# Reading a Nanobody Interface on a Heat Shock Protein

One aspartate gives this site its character. It is a negative charge beside a greasy patch, and in the starting model a single nanobody loop surrounds it with hydrogen bonds. The target is a heat shock protein from Onchocercidae, possibly just one domain of it. The binder is a nanobody, which reaches its target through three variable loops, CDR1, CDR2 and CDR3. Every structure and every verdict on binding here comes from computation; nothing was measured at the bench.

Target sequence: MSVVGFDFGNVNSFIAVARQGGIETIANDYSLRATPSCVAFTTRGRSMGVAARQQLNTNIKNTIINFKHLLGRKFSDQVTQKYRKFIPCEMIQLPNDDIGLKVQYFNEERVFTPEQVVATFLVKLKDITENSSHGMRNVTDCVVSVSF

Starting nanobody: QVQLVESGGGLVQPGGSLRLSCAASGSISGLSTKGWYRQAPGKQRELVAHIGFGGTTDYADSVKGRFTISRDNAKNTVYLQMNSLKPEDTAVYYCNEEIIRVNLTIVNIKDVYTSWGQGTQVTVSS

A model of the two together, with the target as the first chain:
């Protein structure tokens, strides 16, 4: 009886498996326990985690960081506008006052919501877990440790 | 069933310190988000701090630099170290645990379960 957990932080995220008697932290594909909470878009694709963080200084306008605090919030929300200054890509207002994060992706302007960015990142954490010898196969659901 | 038991509250002078503890039970509780909230008389319950199992933390602006949240996963216990206490910190402090289940195939929230302790009174007065 095992349950997978993701501790989704603003800067770093962690993976653990709850087994009888405790939890075991899972190392990522770079043999690190901390995976940067980071998604990057380029002309050739997207990357998540360590790979995305490594390109932050050279691809700053298309690398999304600090996106945890945007979850479930509207564009006009005071918290959103506070954190706007710490998110390098362009932020725009979508219909229904939803948040849009504007990036260049495959040489096209694309707009993603914070929820879409988080979804992309969670898929990376799932892949890390499934490929780890200490992880689990067929991870279809998890417990997320995050504050909204 | 998850039980959350707070301890460590009391009366303290301004500038003093207190350490709150909250013991939790349950096998999945080790993956949960643990937190401290407080409610002053006549006010709404507000977040003080929370911590994930990997050590990720967030703090209310009013307590940053003065309060430290930590957890001992082996004991399934969360702590709040409160330093440089002010009269405005007077409140009932509640431990909580939040378990969010997510479907990773379609990436949506399946369930959210929140549990609260009974609270411990912290009074800061000169």
């Amino acid at each position: 009886m095992s349950v997978v957990g993701f501790d989704f932080g603003n800067v770093n995220s962690f993976i653990a498996v709850a087994r009888q008697g405790g939890i075991e932290t899972i190392a990522n594909d770079y043999s690190l326990r901390a995976t940067p909470s980071c998604v990057a878009f380029t002309t050739r694709g997207r990357s998540m985690g360590v790979a995305a963080r490594q390109q932050l200084n050279t691809n700053i306008k298309n690398t999304i960081i600090n996106f945890k605090h945007l979850l479930g919030r509207k564009f006009s929300d005071q918290v959103t506008q506070k954190y706007r200054k710490f998110i390098p890509c362009e932020m725009i207002q979508l219909p229904n006052d939803d948040i849009g994060l504007k990036v260049q992706y495959f040489n096209e302007e694309r707009v993603f919501t914070p929820e879409q960015v988080v979804a992309t990142f969670l898929v990376k954490l799932k892949d890390i877990t499934e490929n780890s010898s200490h992880g689990m196969r067929n991870v279809t659901d998890c417990v997320v440790s995050v504050s909204f | 069933q998850v039980q959350l038991v707070e301890s460590g509250g009391g009366l303290v002078q301004p500038g003093g310190s207190l350490r709150l503890s909250c013991a939790a039970s349950g096998s999945i509780s080790g993956l949960s988000t643990k937190g401290w909230y407080r409610q002053a008389p006549g006010k709404q319950r507000e977040l003080v701090a929370h911590i994930g199992f990997g050590g990720t933390t967030d703090y209310a602006d009013s307590v940053k630099g003065r309060f430290t949240i930590s957890r001992d996963n082996a004991k399934n216990t969360v702590y709040l170290q409160m330093n440089s206490l002010k009269p405005e910190d007077t409140a009932v402090y509640y431990c909580n645990e939040e378990i969010i289940r997510v479907n990773l195939t379609i990436v949506n929230i399946k369930d959210v379960y929140t549990s609260w302790g009974q609270g411990t009174q912290v009074t800061v007065s000169s």

That aspartate is target Asp7. Binder residues Phe53, Gly54 and Gly55 in CDR2 offer it backbone hydrogen bonds, and Thr56 adds one from its side chain. The ring of Phe53 lies on the nearby greasy patch. CDR3 runs along a target strand, where binder Ile100, Val102 and Leu104 pair backbone to backbone with target Val144, Cys142 and Thr140. Binder Arg101 and Lys110 form salt bridges with target Asp141.

Each candidate below starts from the current lead, the best design so far. A mutation such as V102I replaces valine 102 with isoleucine.

## The CDR3 strand and the CDR2 loop

Problem: Binder Val102 sits mid-strand in CDR3. What does V102I, a slightly larger greasy side chain, do?

Solution: The calculation sees no real difference, so the current lead stays. The backbone pairing with target Cys142 survives, and the side chain still touches Val144, though it no longer rests on Cys142. Both side chains are greasy and similar in size, which probably explains the tie.

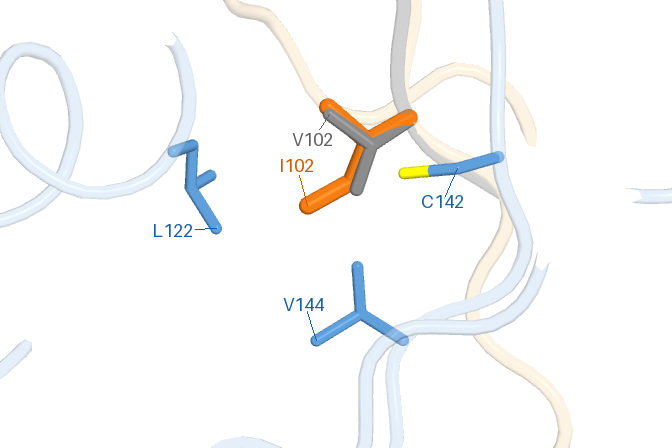
Close-up of V102I with target Leu122, Cys142 and Val144; the old side chain is gray, the new one orange and the target's residues blue. The close-ups each come from a single predicted structure, whose polar contacts are dashed; the text goes by what most predictions agree on, which may be fewer bonds.

Problem: Binder Phe53 is in CDR2. How does F53Q, a polar side chain in place of an aromatic one, fare?

Solution: It is predicted to bind more weakly, and the current lead stays. The phenylalanine covers target Gly5, Phe6, Asp7, Phe14, Ile15, Ala16 and Ser145. Glutamine keeps contact with Asp7 and gains hydrogen bonds to the backbone of Gly5 and Phe14, but most of the greasy contact is gone. A polar side chain is likely a poor substitute on so greasy a surface.

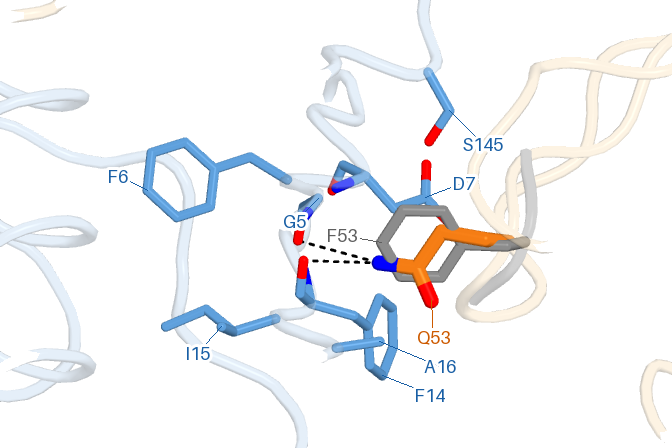
Close-up of F53Q with target Gly5, Phe6, Asp7, Phe14, Ile15, Ala16 and Ser145.

Problem: Next door, binder Gly54 has no side chain. What follows from G54S?

Solution: This candidate comes out level, and the current lead is kept. The backbone hydrogen bond to target Asp7 remains, and the serine also touches Asp7 and Phe14. In exchange, binder Phe53 loses Phe14 and Ile15, and Gly55 loses its hydrogen bond to Asp7. These gains and losses may roughly cancel.

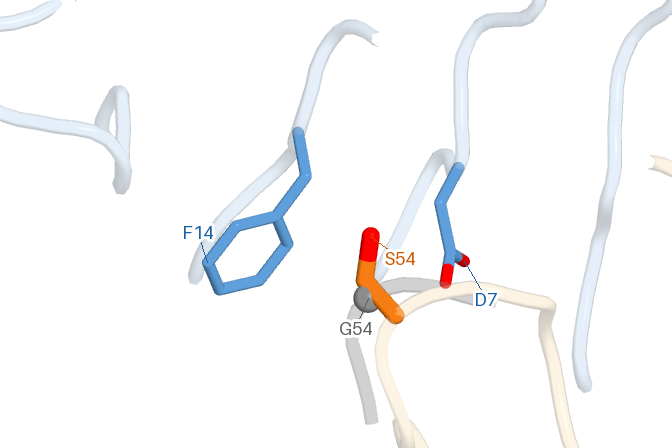
Close-up of G54S with target Asp7 and Phe14.

## The flanks of CDR3 and the CDR2 turn

Problem: Binder Lys110 lies near the end of CDR3. Does K110R, one positive charge for another, matter?

Solution: The two are ranked about equally, so nothing is carried forward. Lysine and arginine both form the salt bridge with target Asp141, and the shared charge is presumably what counts.

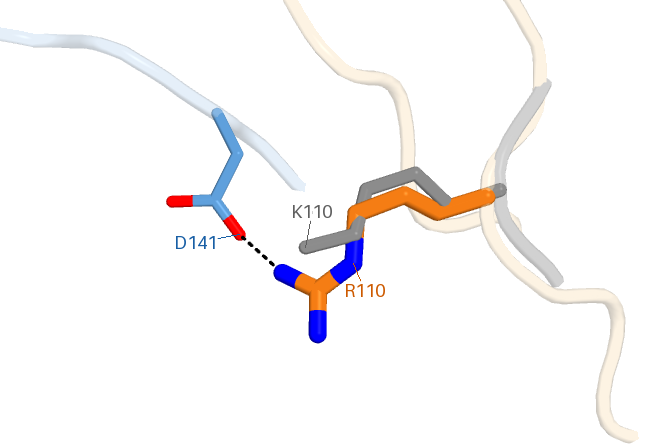
Close-up of K110R with target Asp141.

Problem: Binder Ile99 is near the start of CDR3. What does I99L change?

Solution: Very little: the candidate matches the current lead, which stays. Either side chain rests on target Val143, and the two are equally greasy and the same size.

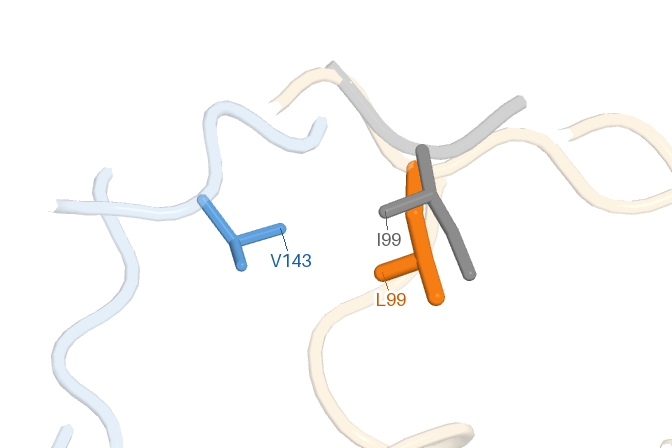
Close-up of I99L with target Val143.

Problem: One candidate combines G54R in CDR2 with V102L and L104I in CDR3. How do the three do together?

Solution: It underperforms badly in silico, and the current lead stands. Arg54 gains a salt bridge with target Asp7 but gives up the backbone hydrogen bond there. Leu102 keeps its strand pairing, and Ile104 even touches more of the target than leucine did. Elsewhere, binder Thr33 loses its hydrogen bonds to Ser145 and Val146, and His50 loses Ser147. The contacts don't fully account for so large a drop, and no single mutation can be blamed.

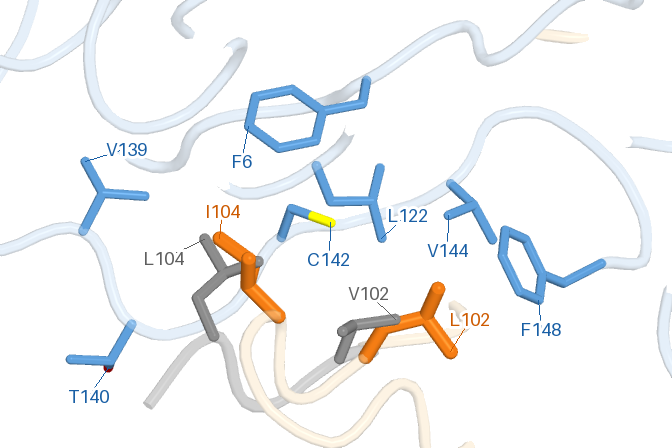
Close-up of V102L and L104I with target Phe6, Leu122, Val139, Thr140, Cys142, Val144 and Phe148.

Problem: Binder Gly52 opens the CDR2 turn. What happens with G52E, which adds a negative charge?

Solution: It is disfavored by the calculation, and the current lead stays. The glycine only grazes target Asp7 and Ser145. Glutamate gains hydrogen bonds to Ser145 and Ser147, yet its charge sits close to that of Asp7, and binder Phe53 and Gly55 both lose their backbone hydrogen bonds to Asp7. Repulsion between like charges is a likely cause.

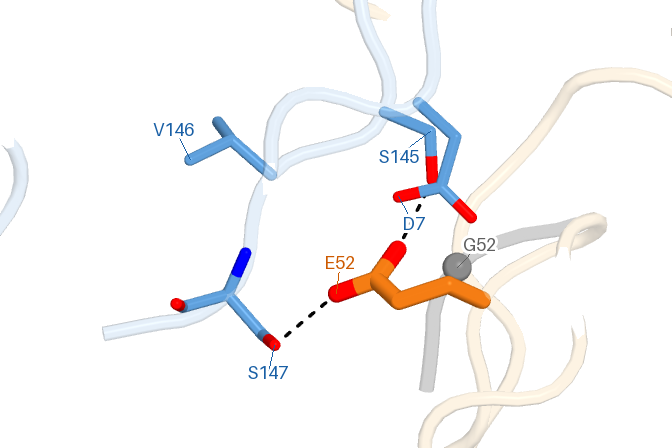
Close-up of G52E with target Asp7, Ser145, Val146 and Ser147.

## The far end of CDR3

Problem: Binder Thr105 follows Leu104 in CDR3. What does T105P do?

Solution: It outperforms the current lead in silico and replaces it. Threonine only brushes target Thr140, whereas proline rests against Lys126. Nearby, binder Leu104 and Val107 both pick up Leu122, and Thr33 touches Ser145. The added contact, much of it greasy, may be the reason.

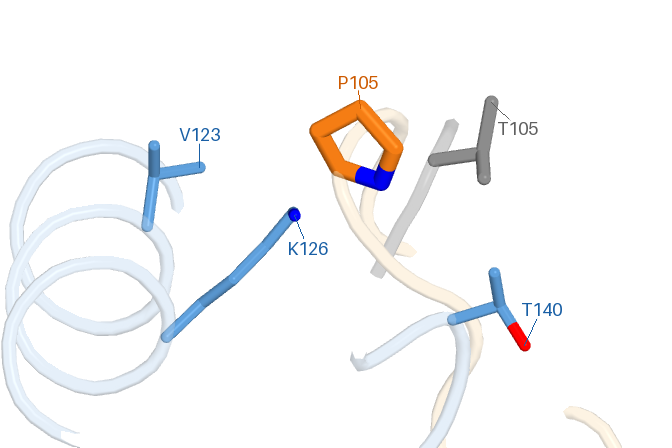
Close-up of T105P with target Val123, Lys126 and Thr140.

Problem: From this new lead, a candidate brings together G52P in CDR2 with V102E and P105Y in CDR3. Does the set hold up?

Solution: It is predicted to bind far more weakly, and the current lead remains. The model doesn't settle on a reliable placement for this variant, so its contacts can't be compared with the old ones. In the lead, Val102 rests on target Val144 and Pro105 on Lys126, while Gly52 has little contact. Placing a charged glutamate where valine meets a greasy residue is a plausible problem, but the three effects can't be separated.

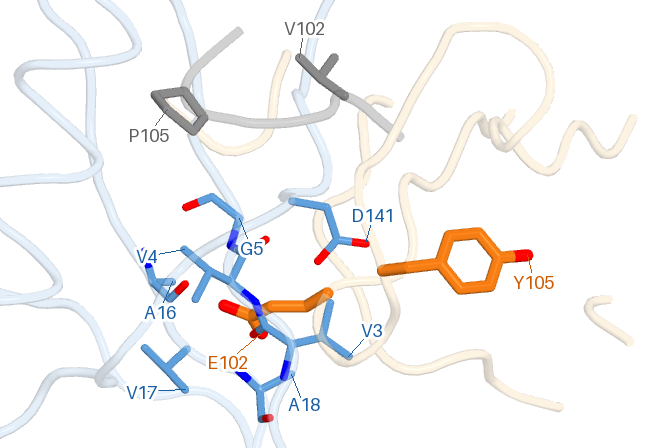
Close-up of V102E and P105Y, with the variant laid onto the earlier design's pose, near target Val3, Val4, Gly5, Ala16, Val17, Ala18 and Asp141.

## Where the three loops meet

Problem: T33S in CDR1, F53L in CDR2 and I100V in CDR3 each trim a side chain. What is the combined result?

Solution: The candidate ranks below the current lead, which stays. Ser33 loses threonine's hydrogen bonds to target Ser145 and Val146. Leu53 still touches Gly5, Asp7 and Ala16 but no longer Phe6, Phe14 or Ile15. Val100 keeps its strand pairing and trades Ser147 for Val144. Binder Thr56 also lets go of Asp7. Smaller side chains probably cover less here, though the share of each is unknown.

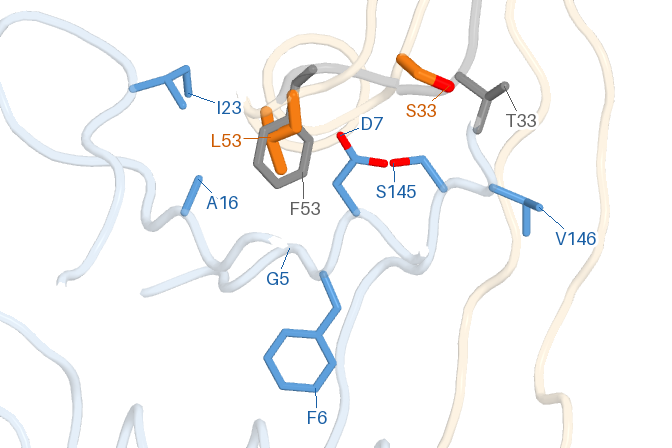
Close-up of T33S and F53L with target Gly5, Phe6, Asp7, Ala16, Ile23, Ser145 and Val146.

Problem: How does the current lead respond to G30D in CDR1 joined with E98R and L104T in CDR3?

Solution: It responds with weaker predicted binding, so the lead is unchanged. Asp30 now touches target Ile23, and residue 98 has almost no contact before or after. Thr104 keeps the backbone pairing with Thr140 and adds a hydrogen bond to the backbone of Val139, but loses leucine's contact with Phe6 and Leu122. The smaller, more polar threonine may cost greasy contact, although the test doesn't isolate it.

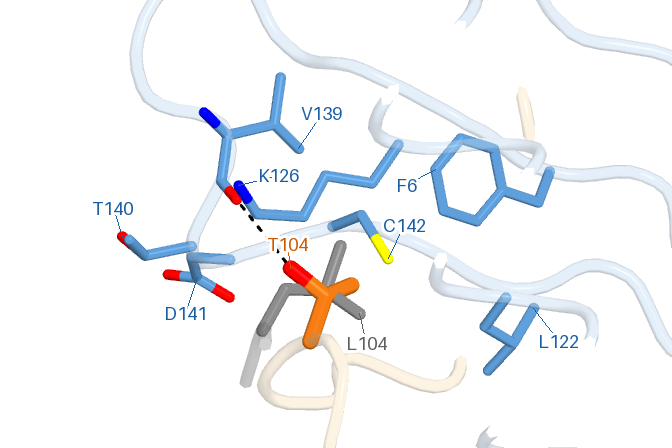
Close-up of L104T with target Phe6, Leu122, Lys126, Val139, Thr140, Asp141 and Cys142.

Problem: What if D58Q in CDR2 is paired with L104Y and P105G in CDR3?

Solution: The calculation strongly disfavors this one, and the current lead stays. Gln58 gives up a salt bridge with target Lys68 for contact with Phe148. Tyr104 keeps most of leucine's neighbors and its backbone pairing. Gly105, lacking a side chain, loses Lys126, and binder Asp61 loses its salt bridge with Lys82. Lost charge pairing may contribute, but the mutations came together.

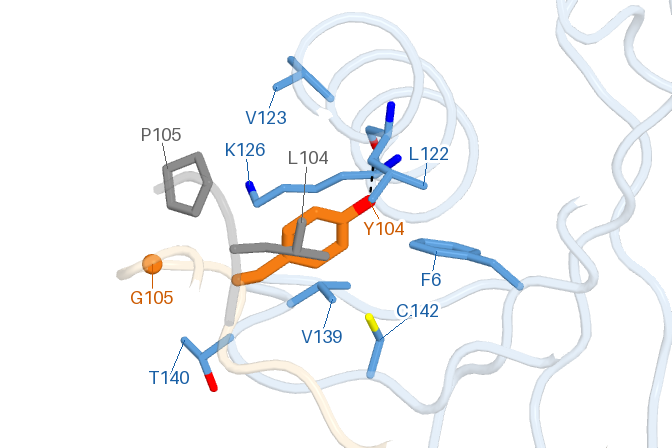
Close-up of L104Y and P105G with target Phe6, Leu122, Val123, Lys126, Val139, Thr140 and Cys142.

Problem: Binder Ile99 returns, this time as I99T. Does a more polar side chain alter the ranking?

Solution: No clear change appears, and the current lead is retained. Threonine still rests on target Val143. This contact seems undemanding, perhaps because it involves just one target residue.

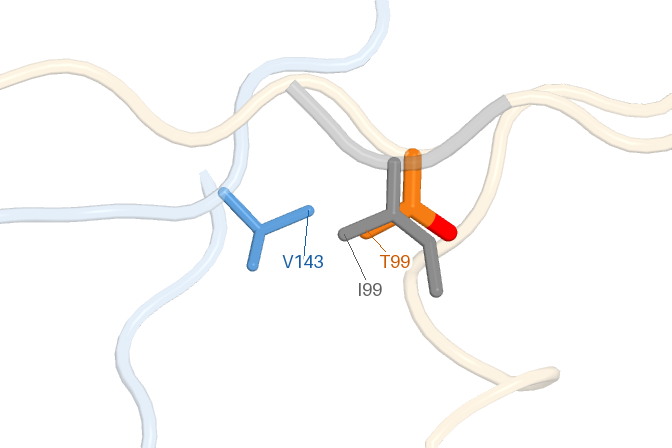
Close-up of I99T with target Val143.

## The middle of CDR3 and the CDR2 tip

Problem: I28D in CDR1 joins I100V and V102I in CDR3. Where does this candidate land?

Solution: It is favored by the calculation and becomes the current lead. Residue 28 has no steady target contact before or after. Val100 keeps its backbone pairing and moves from target Ser147 to Val144, while Ile102 touches both Cys142 and Val144. Binder Thr56 gains a backbone hydrogen bond to Asp7, but Leu104 loses Leu122 and Asp141. The contacts give no clear reason for the gain, and it belongs to the set.

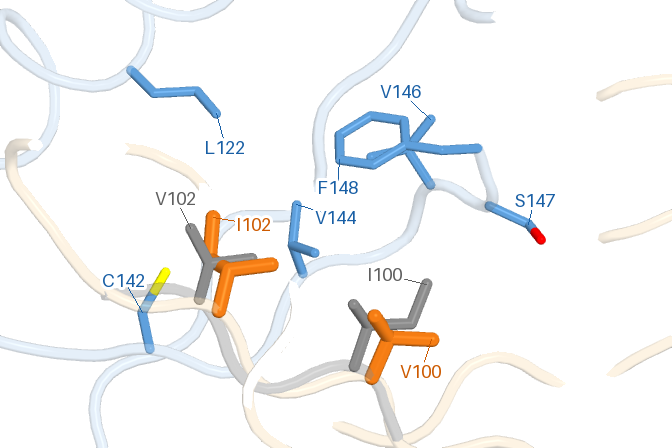
Close-up of I100V and V102I with target Leu122, Cys142, Val144, Val146, Ser147 and Phe148.

Problem: Binder Gly54 is tested again, now with G54N. Is there room for asparagine?

Solution: The candidate underperforms in silico, and the current lead stays. Asparagine keeps the backbone hydrogen bond to target Asp7 and touches Asp7 and Phe14, much as serine did. Binder Thr56, however, loses its backbone hydrogen bond to Asp7. Asparagine is bulkier than serine, which might disturb the loop more.

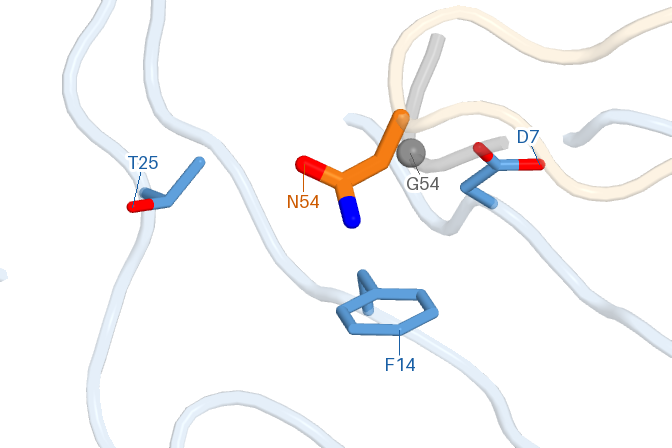
Close-up of G54N with target Asp7, Phe14 and Thr25.

Problem: V100I, P105T and I106G all fall in CDR3, and the first two restore starting residues. What is the effect?

Solution: Predicted binding is weaker, and the current lead holds. Ile100 keeps both its pairing and its contact with target Val144. Thr105 loses Lys126, and residue 106 has no steady contact either way. Losing proline's contact fits the result, but the other two mutations could share in it.

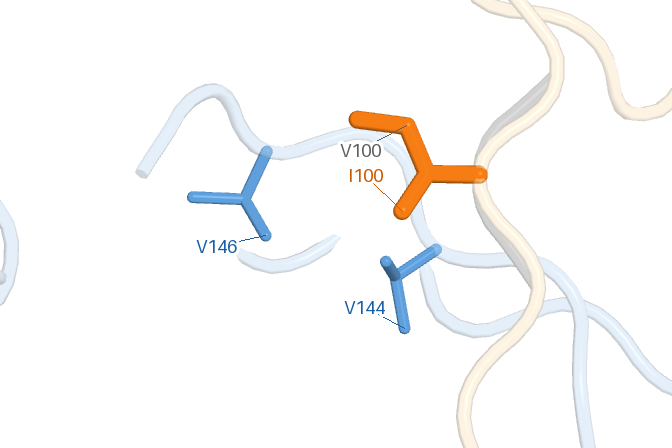
Close-up of V100I with target Val144 and Val146.

## The finished interface

The last lead is the overall best, and it is predicted to bind far more tightly than the start. It carries I28D, I100V, V102I and T105P.

Final nanobody: QVQLVESGGGLVQPGGSLRLSCAASGSDSGLSTKGWYRQAPGKQRELVAHIGFGGTTDYADSVKGRFTISRDNAKNTVYLQMNSLKPEDTAVYYCNEEIVRINLPIVNIKDVYTSWGQGTQVTVSS

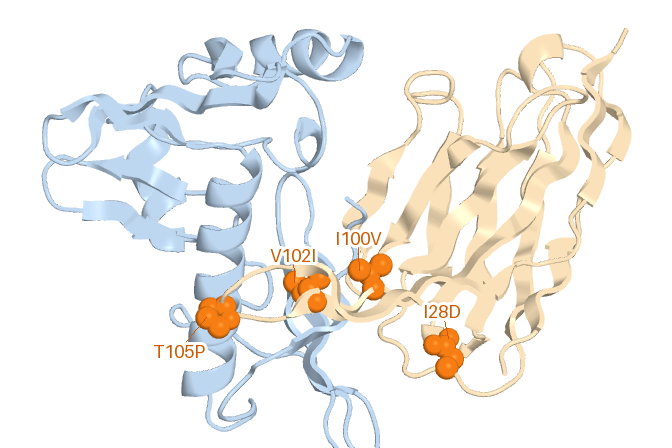
The whole final complex, with the target in pale blue, the binder in pale orange and the side chains that differ from the start as orange spheres.

## What this target wants from a binder

Around target Asp7, the predictions favor a compact CDR2 loop that offers backbone hydrogen bonds. Glycine at binder position 54 is the safe choice: serine ties, asparagine loses, and arginine appears only in a losing set. Position 52 should avoid a negative charge. Position 53 favors a large aromatic side chain over the greasy patch; glutamine loses by itself, and leucine loses in company.

Along the target strand, CDR3 needs its backbone pairing and greasy side chains at 100 and 102. Valine and isoleucine both suit 102, while the choice at 100 remains unsettled. Leucine at 104 is the best supported, although isoleucine, threonine and tyrosine were tried only within losing sets. Proline at 105 has the clearest support, having improved the prediction alone; tyrosine, glycine and threonine there all came in weaker combinations.

Position 99 tolerates isoleucine, leucine or threonine. Position 110 needs a positive charge facing target Asp141, and lysine or arginine will do. Binder Arg101 and Asp61, which form salt bridges with target Asp141 and Lys82, were never varied, so keeping them is sensible but untested.